# Design review: a nanobody against an antitoxin SocA-like Panacea domain-containing protein

The nanobody covers a largely helical surface on its target, an antitoxin SocA-like Panacea domain-containing protein. Leucines and isoleucines form a hydrophobic patch there, bordered by polar and charged side chains and by loops near both ends of the chain. All structures and outcomes here are computed rather than measured, so each effect on binding is a prediction.

Target sequence: MDSEIFGFVENTSLRNRMVATLEHVIFLTTLLKSKQSKKAQSYIYKDCIVYIASLIECVLRYKILKNFPNEKFPIKDKDYRDVKEIHRLSSEESIVWGIEKNKEIKISGGTDFCKLNEIAKDKSIIDFSTFENCEEIRKWRNTIHIVDTEEKEIFNEKDLEKASNTLLNLCS

Starting nanobody: EVQLVESGGGLVQAGGSLRLFCAASGFTFSDYHMAWLRQAPGKRREWVALIFKDGGTNYADSVKDRFTISRDNAKNTVSLQMNSLKPEDTAIYFCARLDGLIIDLWGQGTQVTVSS

In silico complex, binder last:
């Protein structure tokens, strides 16, 4: 298994775990060379994509920390305090007043993939096209949550290719 | 026989240009991503340029805007145009074939030496 894809990762322990995850993806793809039902193929593609999404998340975190090691980042904050209805427009809509909460965070192992995408885009670590691909792949990984959504249920070779190419692009 | 054969390396003065070629044989060339990597003495192999099977490209930051990767599916070749060469570009350059995320075939390499 070739470790050149993660050669830029200086932390050896982290690099080895990323390589092991890539080896897992490659093993799963070998199962596609055998006869598989379309349902089984979809499961294999989905599993590959979940692991690739985790690798993408790891690469984004690594690049942000490497380029901005001590920086705090604003988060988009939907929390408002002291919200007061000023005027009701309908049974479903009101104009409200509130005080916006703002805070900054330092990137850690607990920082969400969504926030990593936003930070990487805002700091020009990735361009908008790559950001869109990372967002799509993040949402595909989120399909492992059982919450009923109208999200993608069936995965194919083109989906795996998109996830793989996005990872390659981030690592080159 | 499935193989990649690089050519076009040599000695060049700083600021000069070289074009590397990689001839592929024994497989369906258009099904694979192709890449150039390089290895300087005492260093790990490092990424230089990638060309996807659909023609999209990506470059290492150190060579961006100086190097151009291209492919000719009719001739089964990938090439690397290297302009504004610097002494730090001195390395053995390898052509590689990718199946998805895997480099599964390497050429023997061609030496590029850039003198000041």
């Amino acid at each position: 298994m070739d470790s050149e894809i993660f050669g830029f990762v200086e932390n050896t322990s982290l690099r080895n775990r990323m390589v092991a995850t890539l080896e897992h993806v490659i093993f799963l793809t070998t199962l596609l060379k055998s006869k598989q039902s379309k349902k089984a193929q979809s499961y294999i593609y989905k599993d590959c994509i979940v692991y690739i999404a985790s690798l993408i998340e790891c690469v984004l975190r690594y690049k942000i920390l490497k380029n901005f090691p001590n920086e705090k980042f604003p988060i988009k904050d939907k929390d408002y305090r002291d919200v007061k209805e000023i005027h009701r427009l309908s049974s479903e809509e009101s104009i409200v007043w509130g005080i916006e909460k703002n805070k900054e965070i330092k990137i850690s192992g607990g920082t969400d993939f969504c926030k990593l995408n936003e930070i990487a885009k805002d700091k020009s670590i990735i361009d908008f096209s790559t950001f869109e691909n990372c967002e799509e792949i993040r949402k595909w990984r989120n399909t492992i949550h059982i919450v009923d959504t109208e999200e993608k249920e069936i995965f194919n070779e083109k989906d795996l290719e998109k996830a793989s190419n996005t990872l390659l692009n981030l690592c080159s | 026989e499935v193989q990649l054969v690089e050519s076009g390396g040599g000695l060049v003065q700083a600021g000069g240009s070289l074009r590397l070629f990689c001839a592929a044989s024994g497989f369906t060339f258009s099904d694979y991503h192709m890449a150039w990597l390089r290895q300087a003495p005492g260093k790990r192999r490092e990424w230089v340029a990638l060309i996807f099977k659909d023609g999209g490209t990506n470059y290492a930051d150190s060579v961006k805007d100086r190097f151009t990767i291209s492919r000719d599916n009719a001739k089964n070749t990938v090439s690397l145009q290297m302009n504004s060469l610097k002494p730090e570009d001195t390395a053995i350059y390898f052509c590689a074939r990718l199946d998805g995320l895997i480099i599964d075939l390497w050429g023997q390499g061609t030496q590029v030496t850039v003198s000041s």

Residues are numbered sequentially along each chain, not by an antibody scheme. Each trial modifies the reference, the best design up to that point, and is compared with it.

## The hydrophobic patch and the C-terminal helix

Trial 1 makes p.Leu101Met in the binder's CDR3, where leucine sits among target Leu22, Ile52, Ser164, Leu167 and Leu168. The prediction: probably a far worse binder. The variant cannot be placed reliably on the target, so contacts do not explain the loss. The starting design remains the reference.

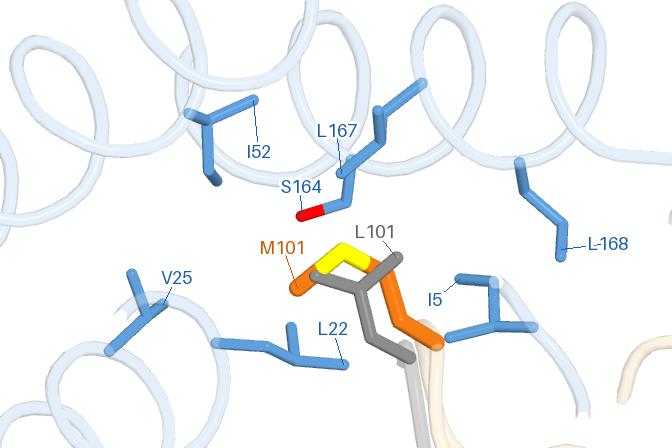
The p.Leu101Met change, with the old side chain gray, the new one orange, and target residues including Leu22, Ile52 and Leu168 blue. These views use one predicted model apiece and draw its polar contacts as dashes; the text follows the consensus of the predictions, so the two can differ.

Trial 2 makes p.Phe52Tyr in CDR2, where the phenylalanine ring lies against target Asn165 and Leu168. This variant is predicted to bind much less strongly and is set aside. Its position on the target is uncertain; one possibility is that the site cannot accommodate the added hydroxyl.

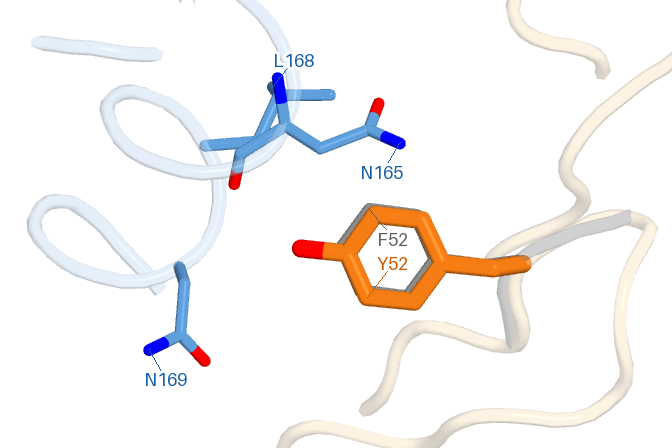
The p.Phe52Tyr variant laid onto the earlier design's pose, beside target Asn165, Leu168 and Asn169.

Trial 3 makes p.Gly100Tyr in CDR3, where glycine only grazes target Leu168. The predicted effect is stronger binding, and the variant becomes the reference. Tyrosine rests against target Leu160, Glu161 and Ser164 and forms a hydrogen bond with target Glu157. The gain plausibly comes from covering a stretch of helix that glycine, without a side chain, cannot reach.

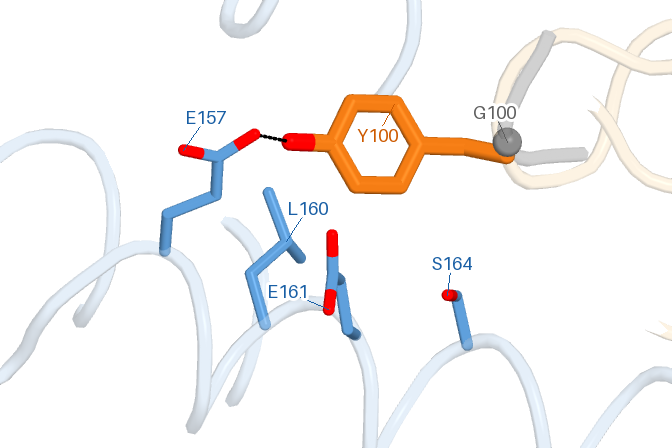
The p.Gly100Tyr change with target Glu157, Leu160, Glu161 and Ser164.

## The CDR2 and CDR3 side chains around target Leu168

Trial 4 makes p.Phe52Leu, replacing a ring that now touches target Asn165, Leu168 and Asn169. In the complex, this change is predicted to reduce affinity, and it is not kept. Leucine retains only the Asn165 contact. Elsewhere, binder Lys53 gains packing against target Glu161 and binder Asp99 forms a salt bridge with target Lys33, but these apparently cannot make up for the ring's broad face.

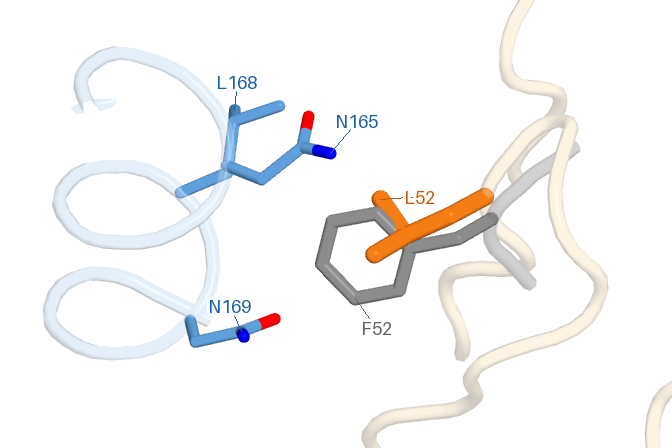
The p.Phe52Leu change with target Asn165, Leu168 and Asn169.

Trial 5 makes p.Leu101Trp, where the reference leucine contacts target Ile5, Leu22, Ile52, Ser164, Leu167 and Leu168. The variant's predicted binding falls short of the reference, which stands. Tryptophan reaches target Val25 but gives up Leu167 and Leu168, suggesting that the bulky indole sits less well against the C-terminal helix.

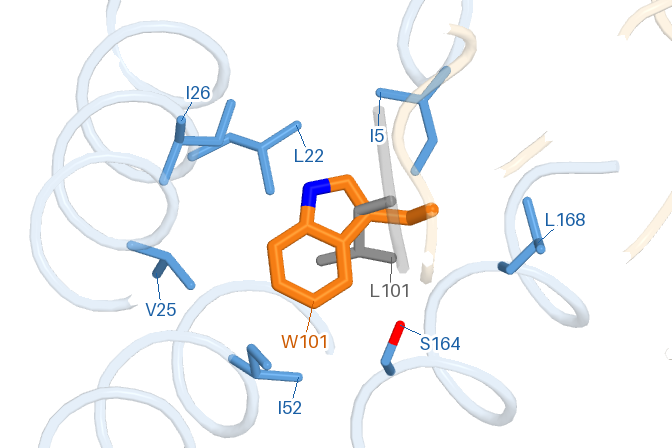
The p.Leu101Trp change among target residues including Ile5, Leu22, Val25, Ile52 and Ser164.

Trial 6 combines p.Phe52Ile with p.Leu98Glu. Binder Phe52 covers target Asn165, Leu168 and Asn169, while Leu98 in CDR3 also meets target Leu168. The computed reading for this pair: probably a far worse binder, so neither change is kept. No dependable bound structure emerges. Losing the ring or placing a charge beside a leucine could each be costly, and the trial does not separate them.

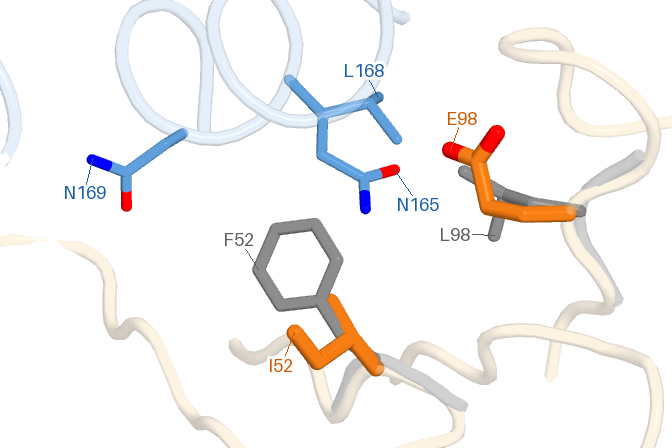
The variant with p.Phe52Ile and p.Leu98Glu laid onto the earlier design's pose, beside target Asn165, Leu168 and Asn169.

Trial 7 makes p.Phe52Pro, again removing the ring from target Asn165, Leu168 and Asn169. The variant is expected to bind far less strongly and is dropped. Its contacts cannot be assigned with confidence. Proline offers much less surface and restricts the backbone, so it may disturb CDR2 as well as the packing.

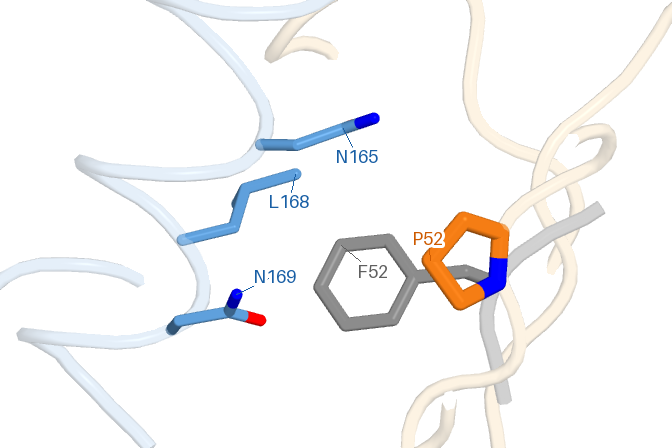
The p.Phe52Pro change with target Asn165, Leu168 and Asn169.

Trial 8 pairs p.Tyr59Trp with p.Leu101Met. Tyr59 in CDR2 just brushes target Ser172, while binder Leu101 occupies the hydrophobic patch. The expected effect is binding that is neither stronger nor weaker, and the reference stays. Tryptophan remains on the fringe of Ser172; methionine trades target Leu167 for Val25 and keeps leucine's other partners, including Leu168. Methionine thus seems tolerated here, unlike in trial 1. This binder also carries Tyr100 and Trp59, and either might account for the difference.

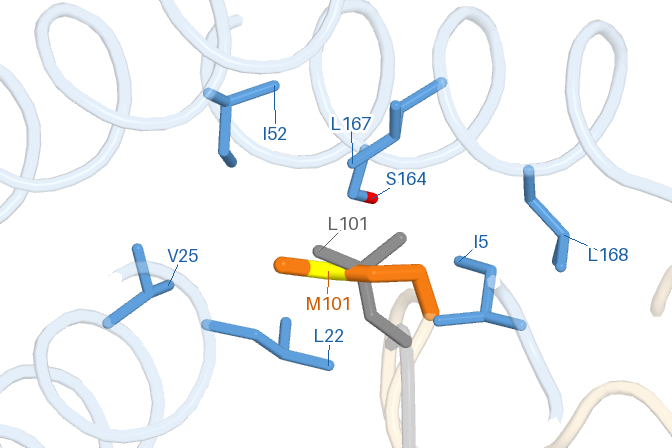
The p.Leu101Met change among target residues including Leu22, Val25, Leu167 and Leu168.

Trial 9 makes p.Leu98Ser, replacing a CDR3 side chain that leans on target Leu168. For the complex, this is expected to be a strongly affinity-reducing change, and it is discarded. The model yields no trustworthy contacts. Serine is short and polar, so it presumably leaves a gap in the hydrophobic cover over Leu168.

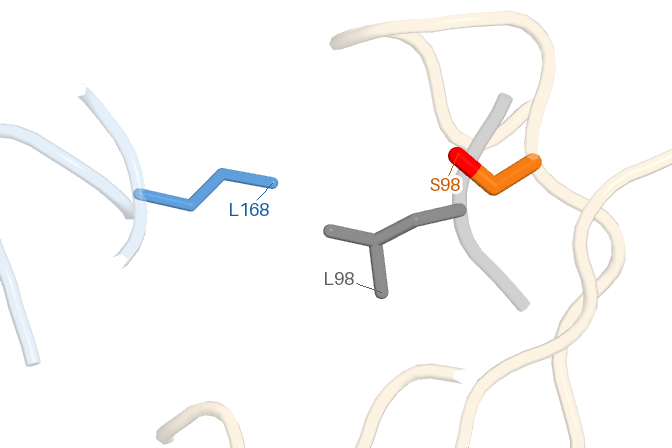
The p.Leu98Ser change beside target Leu168.

Trial 10 makes p.Phe52His at the contact with target Asn165, Leu168 and Asn169. The variant's modelled binding underperforms the reference by a wide margin, so phenylalanine stays. The bound arrangement is unresolved, but aromaticity alone appears insufficient: histidine's smaller, more polar ring is probably a poor partner for Leu168.

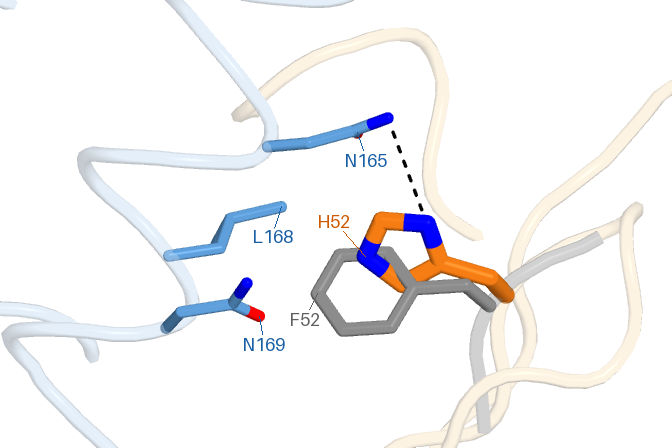
The p.Phe52His change with target Asn165, Leu168 and Asn169.

Trial 11 joins p.Phe52His to p.Tyr100Ser. Binder Phe52 meets target Asn165, Leu168 and Asn169, while binder Tyr100 hydrogen-bonds to target Glu157 and lies along Leu160, Glu161 and Ser164. The modelled verdict: probably a much worse binder, leaving the reference unchanged. The variant has no reliable placement. Since histidine alone already brings a large predicted loss, serine's share is unknown.

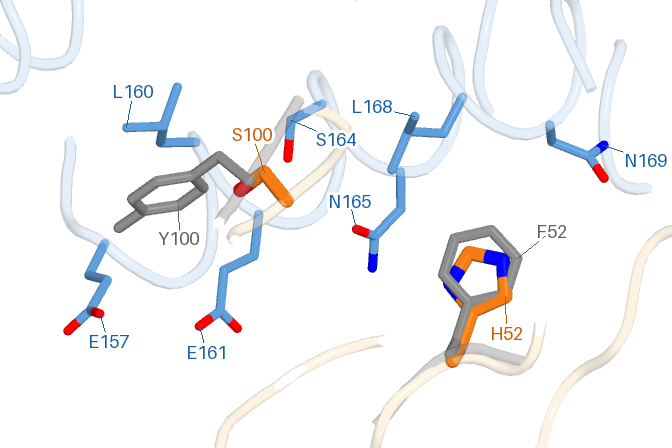
The variant with p.Phe52His and p.Tyr100Ser laid onto the earlier design's pose, with target residues including Glu157, Glu161, Asn165 and Leu168.

## CDR1 and the helix at target Asn165

Trial 12 combines p.His33Asn with p.Leu98Ile. His33 in CDR1 hydrogen-bonds to target Asn165, and binder Leu98 touches target Leu168. This variant is predicted to bind more strongly, and both changes enter the reference. Asparagine keeps the hydrogen bond and isoleucine keeps the hydrophobic contact, while framework Trp47 loses its packing against target Glu4. The contacts do not explain the gain, and neither change can be credited alone.

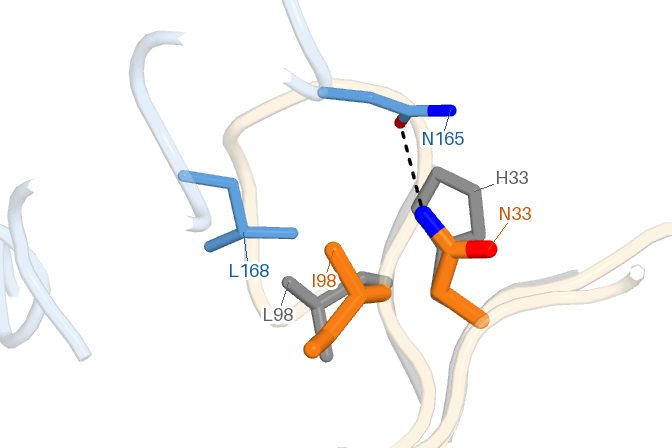
The p.His33Asn and p.Leu98Ile changes with target Asn165 and Leu168.

Trial 13 makes p.Asn33Phe, replacing the binder's hydrogen-bond partner for target Asn165. The predicted effect is that binding gets much weaker, so asparagine is retained. The complex is too uncertain to read for contacts. Unlike histidine and asparagine, phenylalanine cannot supply a side-chain hydrogen bond, and its bulk may also crowd the helix.

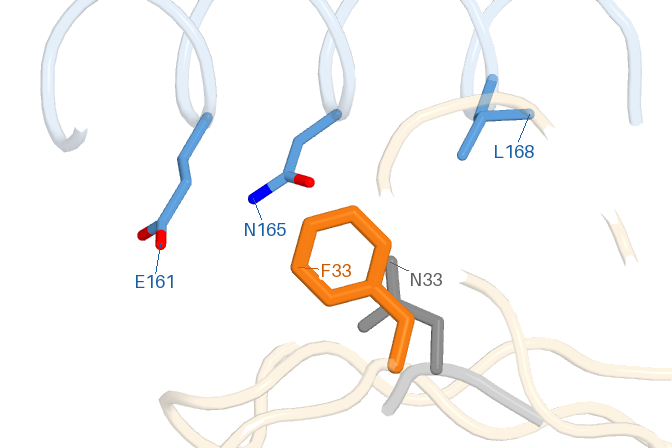
The p.Asn33Phe change with target Glu161, Asn165 and Leu168.

## CDR3 across the hydrophobic patch and its rim

Trial 14 pairs p.Ile98Val with p.Leu101Ile. Binder Ile98 contacts target Leu168, and binder Leu101 contacts target Ile5, Leu22, Ile52, Ser164, Leu167 and Leu168. In the complex, the pair is predicted to lower affinity, and neither change carries forward. Valine hardly reaches Leu168, and the new isoleucine loses Ile5. Shortening one side chain and moving the branch of the other could each loosen the fit.

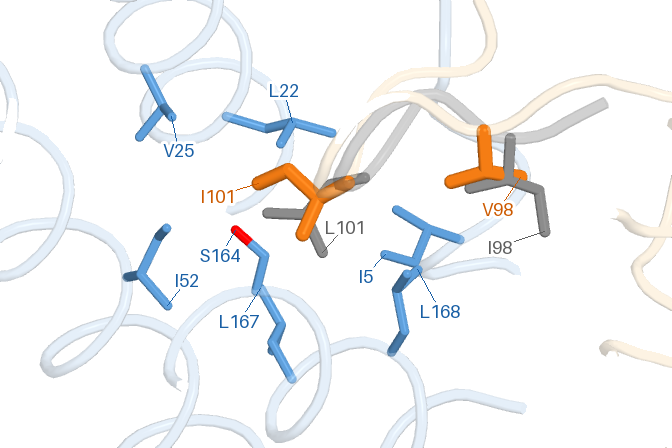
The p.Ile98Val and p.Leu101Ile changes among target residues including Ile5, Leu22, Ile52 and Leu168.

Trial 15 makes p.Leu101Phe, replacing the same leucine in the hydrophobic patch. The variant's computed binding trails the reference, so leucine stays. The ring gains target Val25 but loses Leu168, and binder Leu50 loses contact with target Ser172. As with tryptophan, a rigid aromatic group seems to reach Val25 at the expense of the C-terminal helix.

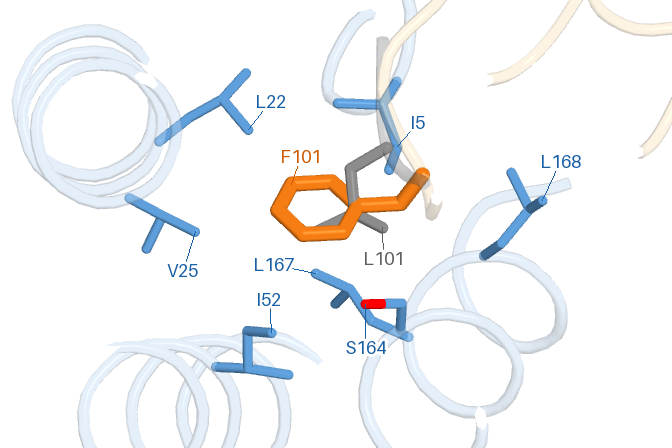
The p.Leu101Phe change among target residues including Leu22, Val25, Leu167 and Leu168.

Trial 16 makes p.Ile102Asp in CDR3, where isoleucine rests against target Ile26. The prediction: probably a better binder, and the new reference. Aspartate still touches Ile26. Nearby, binder Asp99 and Asp104 gain salt bridges with target Lys33, while binder Tyr100 gains contact with target Thr29 and loses its hydrogen bond to target Glu157. The benefit therefore looks indirect: Asp102 forms no salt bridge itself, but may help a more acidic loop settle toward the lysine.

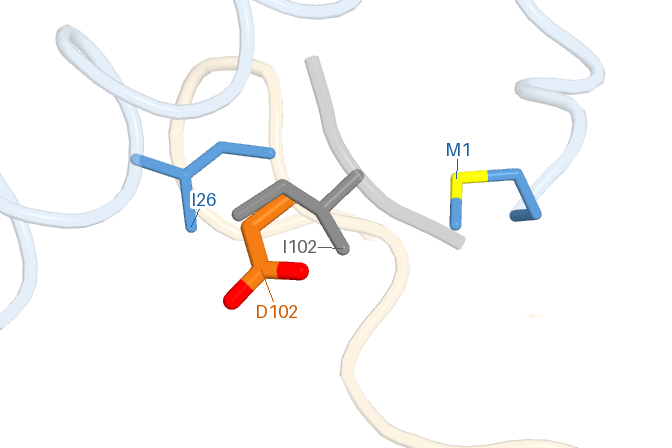
The p.Ile102Asp change with target Met1 and Ile26.

## The whole interface

The best design overall is the trial 16 variant, carrying p.His33Asn, p.Leu98Ile, p.Gly100Tyr and p.Ile102Asp. Its predicted binding is far better than that of the starting nanobody, and its interface is modelled with confidence.

Final nanobody: EVQLVESGGGLVQAGGSLRLFCAASGFTFSDYNMAWLRQAPGKRREWVALIFKDGGTNYADSVKDRFTISRDNAKNTVSLQMNSLKPEDTAIYFCARIDYLDIDLWGQGTQVTVSS

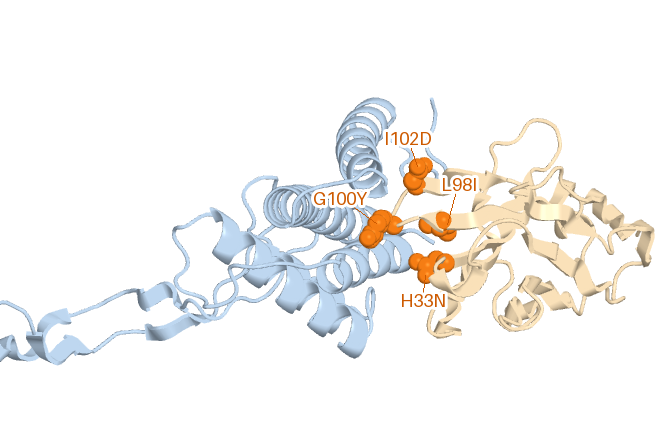
The whole final complex, with the target pale blue, the binder pale orange and the side chains that differ from the start as orange spheres.

The predictions favor closely fitted hydrophobic side chains around target Leu168. At binder position 52 that means phenylalanine: tyrosine, leucine, proline and histidine each reduce predicted binding. Binder position 98 suits isoleucine or leucine and disfavors serine; glutamate and valine appear only in losing pairs. At binder position 101, leucine is the safest choice, large aromatics are disfavored, and methionine depends on context.

Around this core, the models favor tyrosine over glycine at binder position 100, covering the helix near target Leu160, and a hydrogen-bonding side chain such as asparagine at binder position 33, facing target Asn165. Other contacts persist but are untested: binder Lys53 with target Glu161, binder Asn58 with target Asn169 and Ser172, and framework Leu37 and Trp106 with target Glu4.

At the rim, the predictions favor an acidic CDR3, with aspartate at position 102 and with Asp99 and Asp104 paired to target Lys33. That preference appears local: they argue against polar replacements at binder positions 52 and 98, just as they argue against a bulky nonpolar ring at binder position 33.